User: Which surface does this antibody Fv cover on its target, a bacterial NIF system FeS cluster assembly NifU N-terminal domain-containing protein?

Target: MINLKIIKLASSTGNVGLKNKFTHKSSIKNSLCGDFIKTEFVVKNSKIESMRYETESCILCEASASLFSKKVKNCKINDLIKDVLKFKKLKKNMNYQLPNKFKEFSKLVDKKNFNRFNCVILPMEAFLKAFKIN

Starting antibody: VH: QVQLVQSGAEVKKPGSSVKVSCKASGYTFSYSYIHWVRQAPGQGLEWMGIIFVRDGEPYYNQRFKGRVTITADESTSTAYMELSSLRSEDTAVYYCARQNSFVSPFAYWGQGTLVTVSS VL: DIVMTQTPLSLSVTPGQPASISCRSSQSLDEDHGVKFLHWYLQKPGQSPQLLIYKESNRYSGVPDRFSGSGSGTDFTLKISRVEAEDVGVYYCMQQSPLSYTFGQGTKLEIK

This is the structural model for those sequences.
Amino acid sequence: MINLKIIKLASSTGNVGLKNKFTHKSSIKNSLCGDFIKTEFVVKNSKIESMRYETESCILCEASASLFSKKVKNCKINDLIKDVLKFKKLKKNMNYQLPNKFKEFSKLVDKKNFNRFNCVILPMEAFLKAFKIN
Amino acid sequence: QVQLVQSGAEVKKPGSSVKVSCKASGYTFSYSYIHWVRQAPGQGLEWMGIIFVRDGEPYYNQRFKGRVTITADESTSTAYMELSSLRSEDTAVYYCARQNSFVSPFAYWGQGTLVTVSS
Amino acid sequence: DIVMTQTPLSLSVTPGQPASISCRSSQSLDEDHGVKFLHWYLQKPGQSPQLLIYKESNRYSGVPDRFSGSGSGTDFTLKISRVEAEDVGVYYCMQQSPLSYTFGQGTKLEIK
């Protein structure tokens, strides 16, 4: 179900658009559904200064990308990796507690949207790929 | 190449319904937004509604709420717009248009379907 | 609803001369942190609308550089530096905000 909060997140374009300014980048496409995202990260002093992205995807992925791009700012890379990996565990058990950093994702991964988890996770998978984490 | 191909022209009586189809090709239909826009003869463009194709969830311009139904069939890559309780002022060309992401413009349009409502 | 008002509604231009079309919105499109946009479309005779300018000033792929868009807030302008015969048609501005899409009335451009 798409509610007003998800629509507002998907409509936020502050971090949309690649600028060819990055220390790390990635591109991910889901070959089954064609959903894709391209990302550019700028890292300084082991912290993410910015994330920019372009995506052609469902509204849940667009909302997730918008929210994730705001949440990664000023994160230490290793801490963010741990939180993303914890977030991915929800795929096996939706009752796992969200990392505190990602509590705002609760509406995107609730019971009604859980079959869309692969849409929501795509920006985080792009992050892991950009930093070469399997 | 992205294409939107619409069903052919229709002539309808007042009080009946029309269902216009929009078949998409050249891209992944499931991850797009399909809009419907109409244009009465000699008049401007009027937005009717949107469907989030993968979700199957439509949203409508208030002016048409209650009379318009927008649907999509992922298996045939086809969107539909049905307008009920037709009146003579519903005579128009009906367009479908594709939006790649929620914040993208409408870059790809169907050829239009003329619906004429006359007794 | 955001009402879009275009001026002029009709325009007759000698080939090679410039043309300018204005679009005014009933409320600012700068509000809500960049979630409202202004686009320009051309509908040539007998054709579907085609995108010219998106997000105020960005030319769409394949659009000649004689077309330019500008503006912010409530006032937006489409300019054609040198009108050519193939530019004939009706020009529409459209505002885009979440689940709200409204067009101006259109400006018919003809060659004199």

Expert: It covers the target's N-terminal stretch, including I2, I7, A10, S11 and T13, and a neighboring patch formed by C33, E56, C58, I59, E62 and R116. Numbering is sequential along each chain and follows no antibody scheme. All structures and effects on binding here are computed, and none is measured.

User: Heavy-chain E57 hydrogen-bonds to the backbone of target I2. Is E57→G good or bad news for binding?

Expert: The predicted news is neutral, so the parent sequence, meaning the best so far, stays. Glycine makes no steady contact. Heavy-chain F52 loses target I2, while heavy-chain Y59 gains target I7. The hydrogen bond appears dispensable.

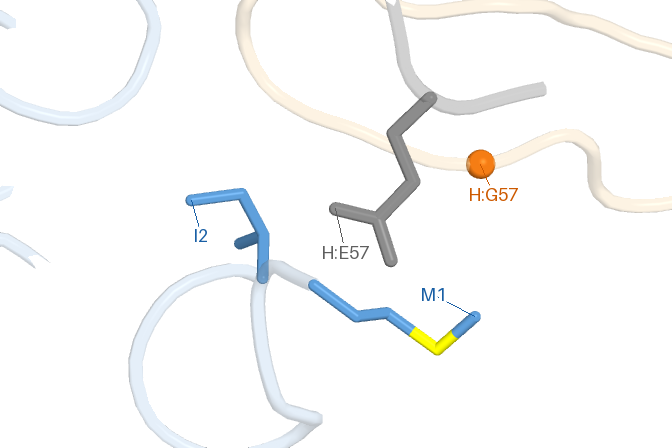
Heavy-chain E57→G, with the old side chain in gray, the new residue in orange, and target M1 and I2 in blue. Throughout, dashed lines are the polar contacts of just the one model drawn; only those that persist from model to model count as bonds in the text.

User: Light-chain L99 grazes target I7. What is the verdict on L99→H?

Expert: Detrimental, by prediction, so leucine stays. This candidate has no reliably modelled pose, leaving no contacts to explain the result. A polar ring may be a poor neighbor for isoleucine.

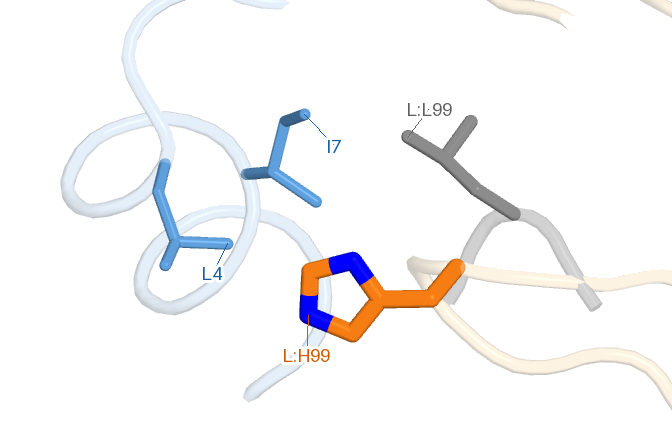
Light-chain L99→H beside target L4 and I7.

User: Heavy-chain F52, in CDR-H2, rests against target I2 and I59. What is the impact of F52→V?

Expert: Predicted binding strength decreases, and the change is dropped. The antibody's placement becomes uncertain, but valine is plausibly too short to span the two isoleucines as the aromatic ring does.

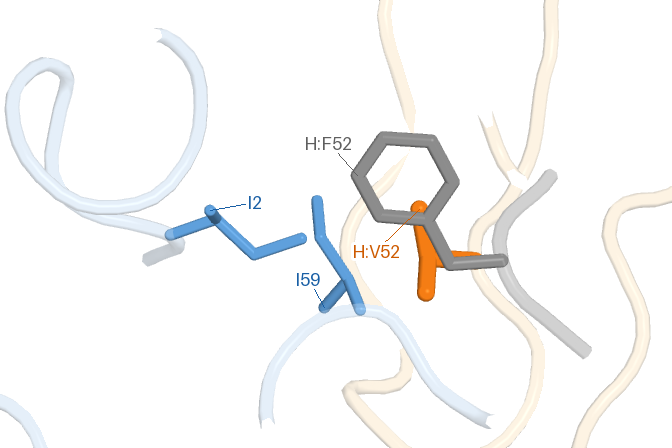
Heavy-chain F52→V with target I2 and I59.

User: Back at light-chain L99 and its faint contact with target I7, what happens with L99→F?

Expert: Binding is expected to deteriorate, so the parent sequence stands. Again no dependable pose emerges. Since both a polar and a hydrophobic ring fare worse than leucine, shape may matter more here than hydrophobicity alone.

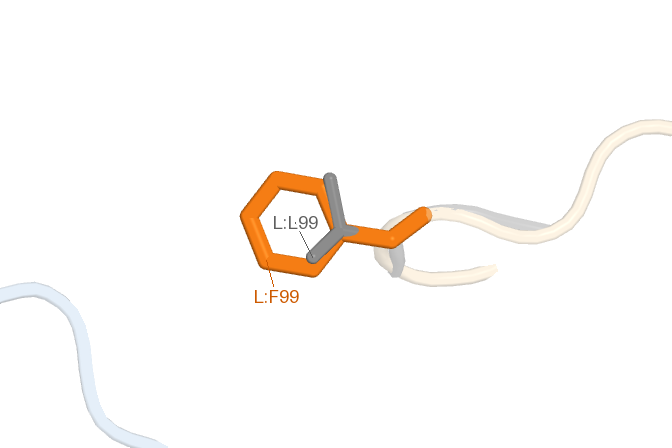
Light-chain L99→F, with the old binder laid onto the new pose and no target residue near enough to draw.

User: Heavy-chain V103, in CDR-H3, lies against target S11 and T13. What does V103→P do to affinity?

Expert: It leaves predicted affinity about the same, and valine stays. Proline keeps both contacts. Heavy-chain Y31 shifts its packing from target C33 to G34 and hydrogen-bonds to both backbones, while hydrogen bonds from heavy-chain Y33 to target I59 and from light-chain G34 to target T13 disappear. The gains and losses may cancel.

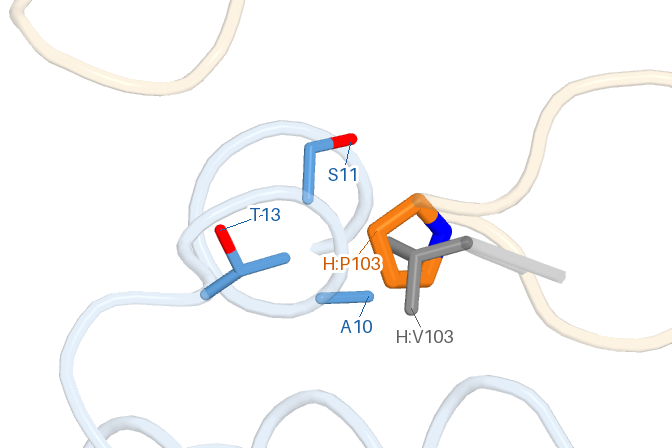
Heavy-chain V103→P with target A10, S11 and T13.

User: Heavy-chain R98 forms a salt bridge with target E56. Should R98→H be adopted or avoided?

Expert: The prediction is neutral, so the parent sequence is kept. Histidine has no steady contact, but heavy-chain R54 gains a salt bridge to target D35 and touches target C33 and C58, which may compensate.

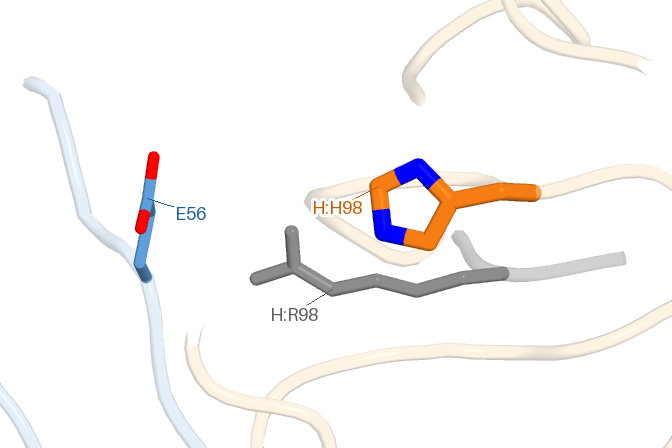
Heavy-chain R98→H with target E56.

User: Heavy-chain R54, in CDR-H2, sits against target R116, another positive residue. Is R54→V good or bad news?

Expert: Good news: predicted binding rises, and this candidate becomes the parent sequence. Valine only brushes target R116. The likely benefit is relief from repulsion between the two arginines.

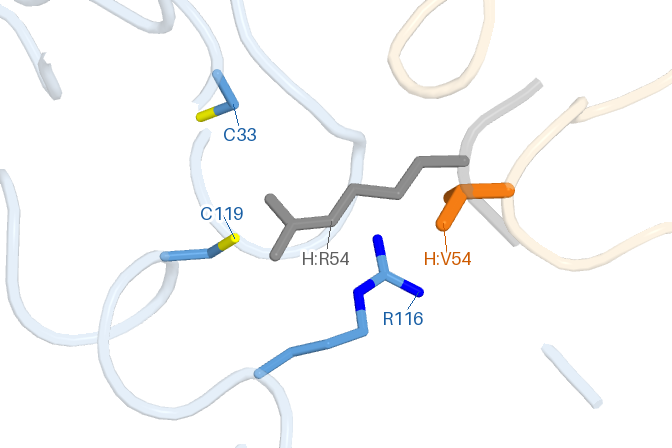
Heavy-chain R54→V with target C33, R116 and C119.

User: Light-chain E31, in CDR-L1, has no steady target contact. Verdict on E31→D?

Expert: Beneficial, with a large predicted gain, so it joins heavy-chain V54 in the parent sequence. Aspartate touches and hydrogen-bonds to target T13, and light-chain V35 now meets that threonine too. The charge is unchanged, which suggests that a side chain one carbon shorter places the carboxylate better.

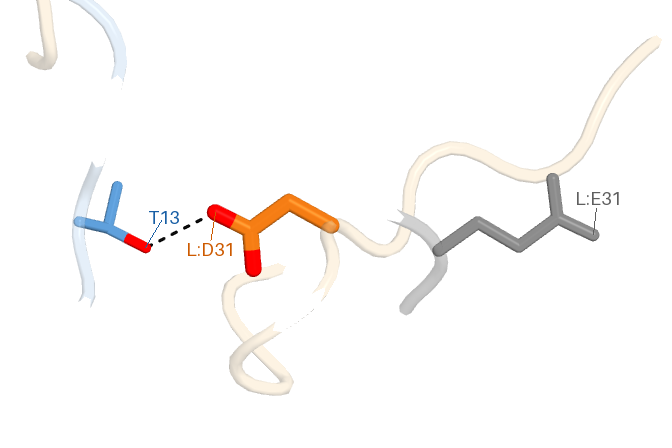
Light-chain E31→D with target T13.

User: In this parent sequence, heavy-chain R98 only skims target E56. What is the impact of R98→K?

Expert: Computed binding strength is essentially unaffected, and arginine stays. Lysine keeps the charge but finds no lasting contact. Together with the histidine result, this suggests that the pairing with target E56 contributes little.

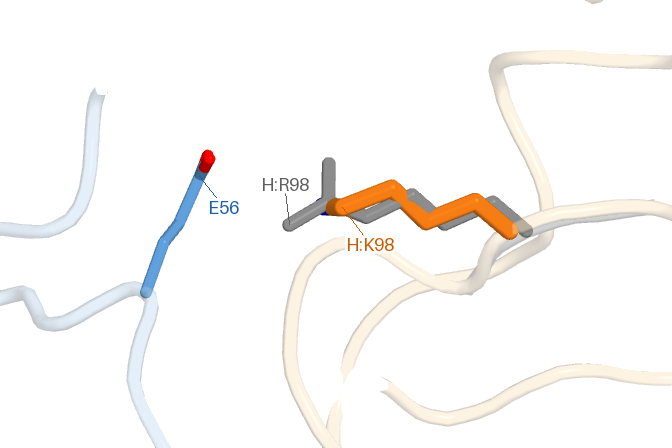
Heavy-chain R98→K with target E56.

User: Heavy-chain F52 now contacts target I2, I7 and I59. What happens when the binder carries F52→D?

Expert: Binding is predicted to deteriorate sharply, so phenylalanine stays. Aspartate makes only glancing contact with target C58, I59 and R116. Heavy-chain Y33 and D55 lose their packing against target E62 and I2, respectively, although light-chain P98 reaches target I7. Like valine, aspartate lacks the broad ring, and it probably pays a further price for bringing charge to a hydrophobic patch.

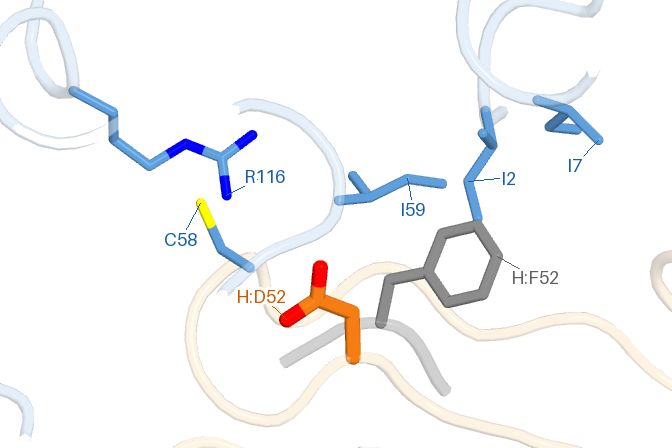
Heavy-chain F52→D with target I2, I7, C58, I59 and R116.

User: Heavy-chain Y59 has just a slight contact with target I2. What does Y59→V do to affinity?

Expert: It leaves modelled affinity roughly level and is not carried forward. Valine has no steady contact, so the tyrosine's light touch seems to add little.

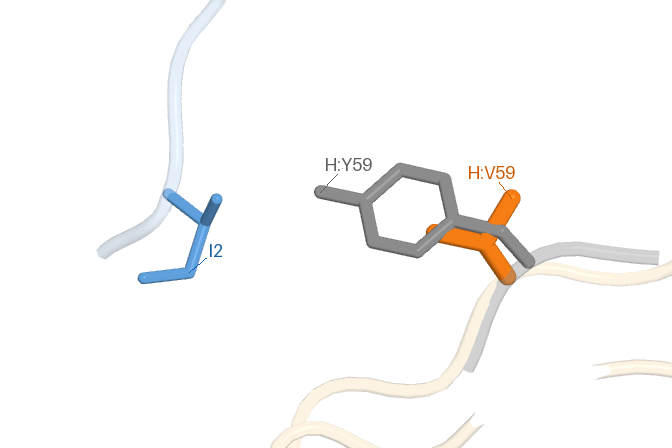
Heavy-chain Y59→V with target I2.

User: Heavy-chain D55 leans on target I2. Should D55→E be adopted or avoided?

Expert: The prediction favors neither choice, so aspartate stays. Glutamate touches the same isoleucine, and its extra length apparently offers no advantage.

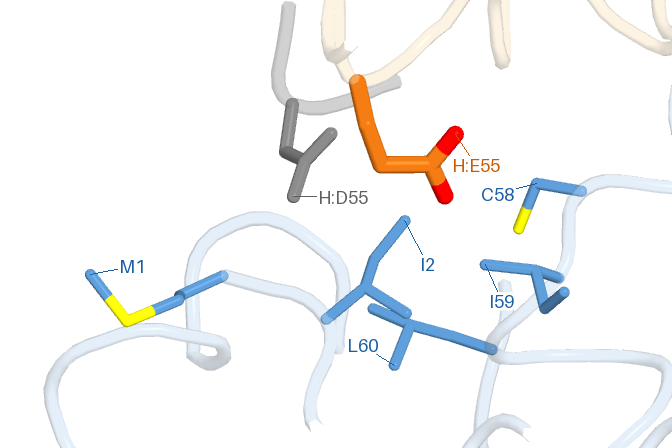
Heavy-chain D55→E with target M1, I2, C58, I59 and L60.

User: Heavy-chain Y31, in CDR-H1, covers target C33, D35, S57 and C58. Is Y31→S good or bad news?

Expert: Good news: predicted binding rises, and serine enters the parent sequence. It touches only target D35, and heavy-chain Y33 loses its packing against target E62, so the contacts do not explain the gain. Perhaps the bulky ring crowds this part of the target.

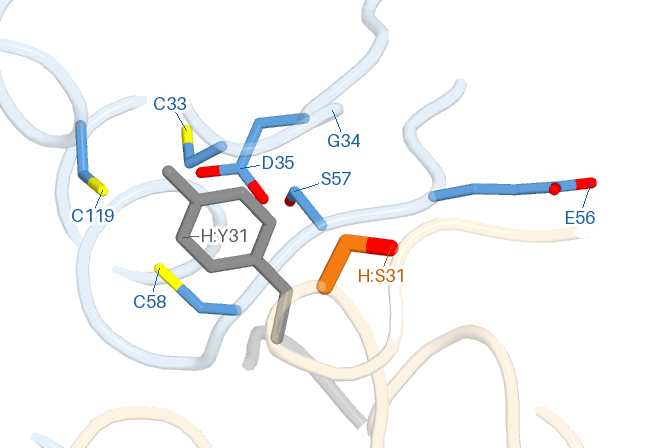
Heavy-chain Y31→S with target residues including C33, D35, S57 and C58.

User: Light-chain H33, in CDR-L1, rests on target G14. Verdict on H33→L?

Expert: Detrimental in the prediction, so histidine stays. Leucine merely grazes target T13 and G14, while heavy-chain S31 and Y33 gain packing against target S57 and E62, respectively. A flat, polar ring may fit the exposed backbone of a glycine better than a branched hydrocarbon does.

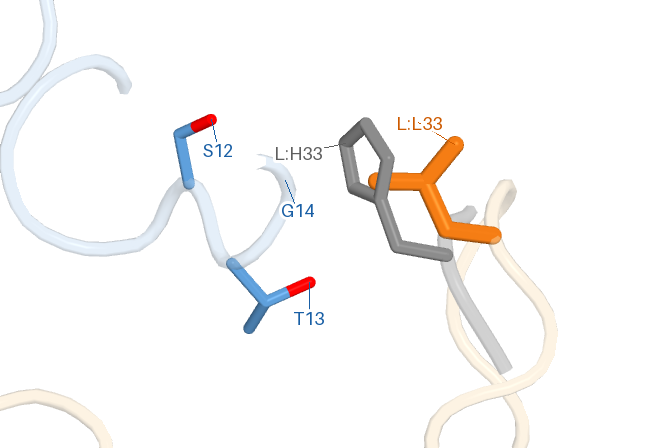
Light-chain H33→L with target S12, T13 and G14.

User: Heavy-chain S31 touches target D35. What is the impact of S31→G?

Expert: Predicted binding strength is about the same, and serine stays. Glycine forms a backbone-to-backbone hydrogen bond with target C58. Target E62 gains packing from heavy-chain Y33 but loses its hydrogen bond with heavy-chain S101. Small size seems to matter more at this position than serine's hydroxyl.

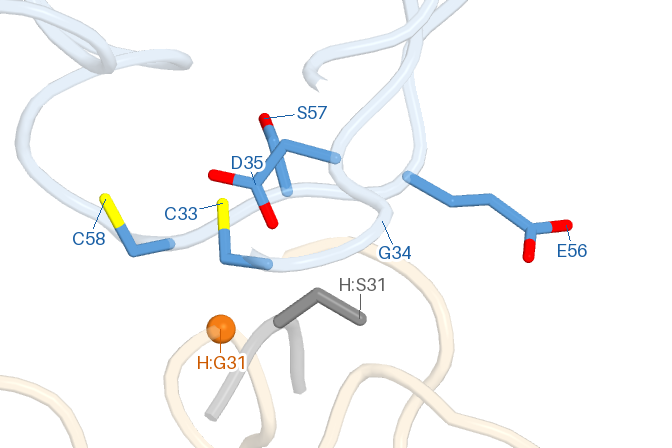
Heavy-chain S31→G with target residues including C33, D35 and C58.

User: Which candidate comes out best overall?

Expert: The one combining heavy-chain R54→V and Y31→S with light-chain E31→D. It is predicted to bind far better than the starting antibody, and its interface is modelled with confidence.

Its sequence is: VH: QVQLVQSGAEVKKPGSSVKVSCKASGYTFSSSYIHWVRQAPGQGLEWMGIIFVVDGEPYYNQRFKGRVTITADESTSTAYMELSSLRSEDTAVYYCARQNSFVSPFAYWGQGTLVTVSS VL: DIVMTQTPLSLSVTPGQPASISCRSSQSLDDDHGVKFLHWYLQKPGQSPQLLIYKESNRYSGVPDRFSGSGSGTDFTLKISRVEAEDVGVYYCMQQSPLSYTFGQGTKLEIK

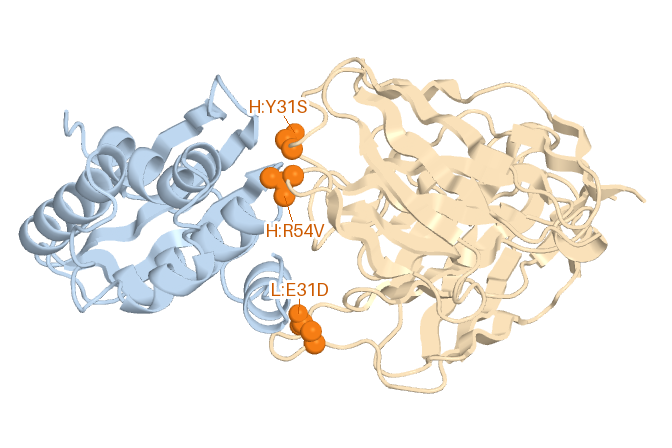
The whole final complex, with the target in pale blue, the binder in pale orange, and side chains that differ from the start as orange spheres.

User: So what does this target want from a binder?

Expert: The predictions favor a broad hydrophobic ring at heavy-chain 52, against target I2 and I59. On the target's T13–G14 loop, they favor a short hydrogen-bonding aspartate at light-chain 31 and histidine at light-chain 33. They also prefer leucine at light-chain 99 beside target I7, a small residue at heavy-chain 31, and uncharged valine over arginine at heavy-chain 54.

In the modelled interface, heavy-chain F102 also lies across target I7, A10, S11 and I59. Heavy-chain Y33 and S101 hydrogen-bond to target E62, and heavy-chain N100 to target E56. No candidate changes these residues, so their importance is inferred from contacts alone. Heavy-chain 55, 57, 59, 98 and 103 tolerate the changes tried, without clear gain.

The predictions argue against a small or charged residue at heavy-chain 52, rings at light-chain 99, leucine at light-chain 33, bulky tyrosine at heavy-chain 31, and positive charge facing target R116.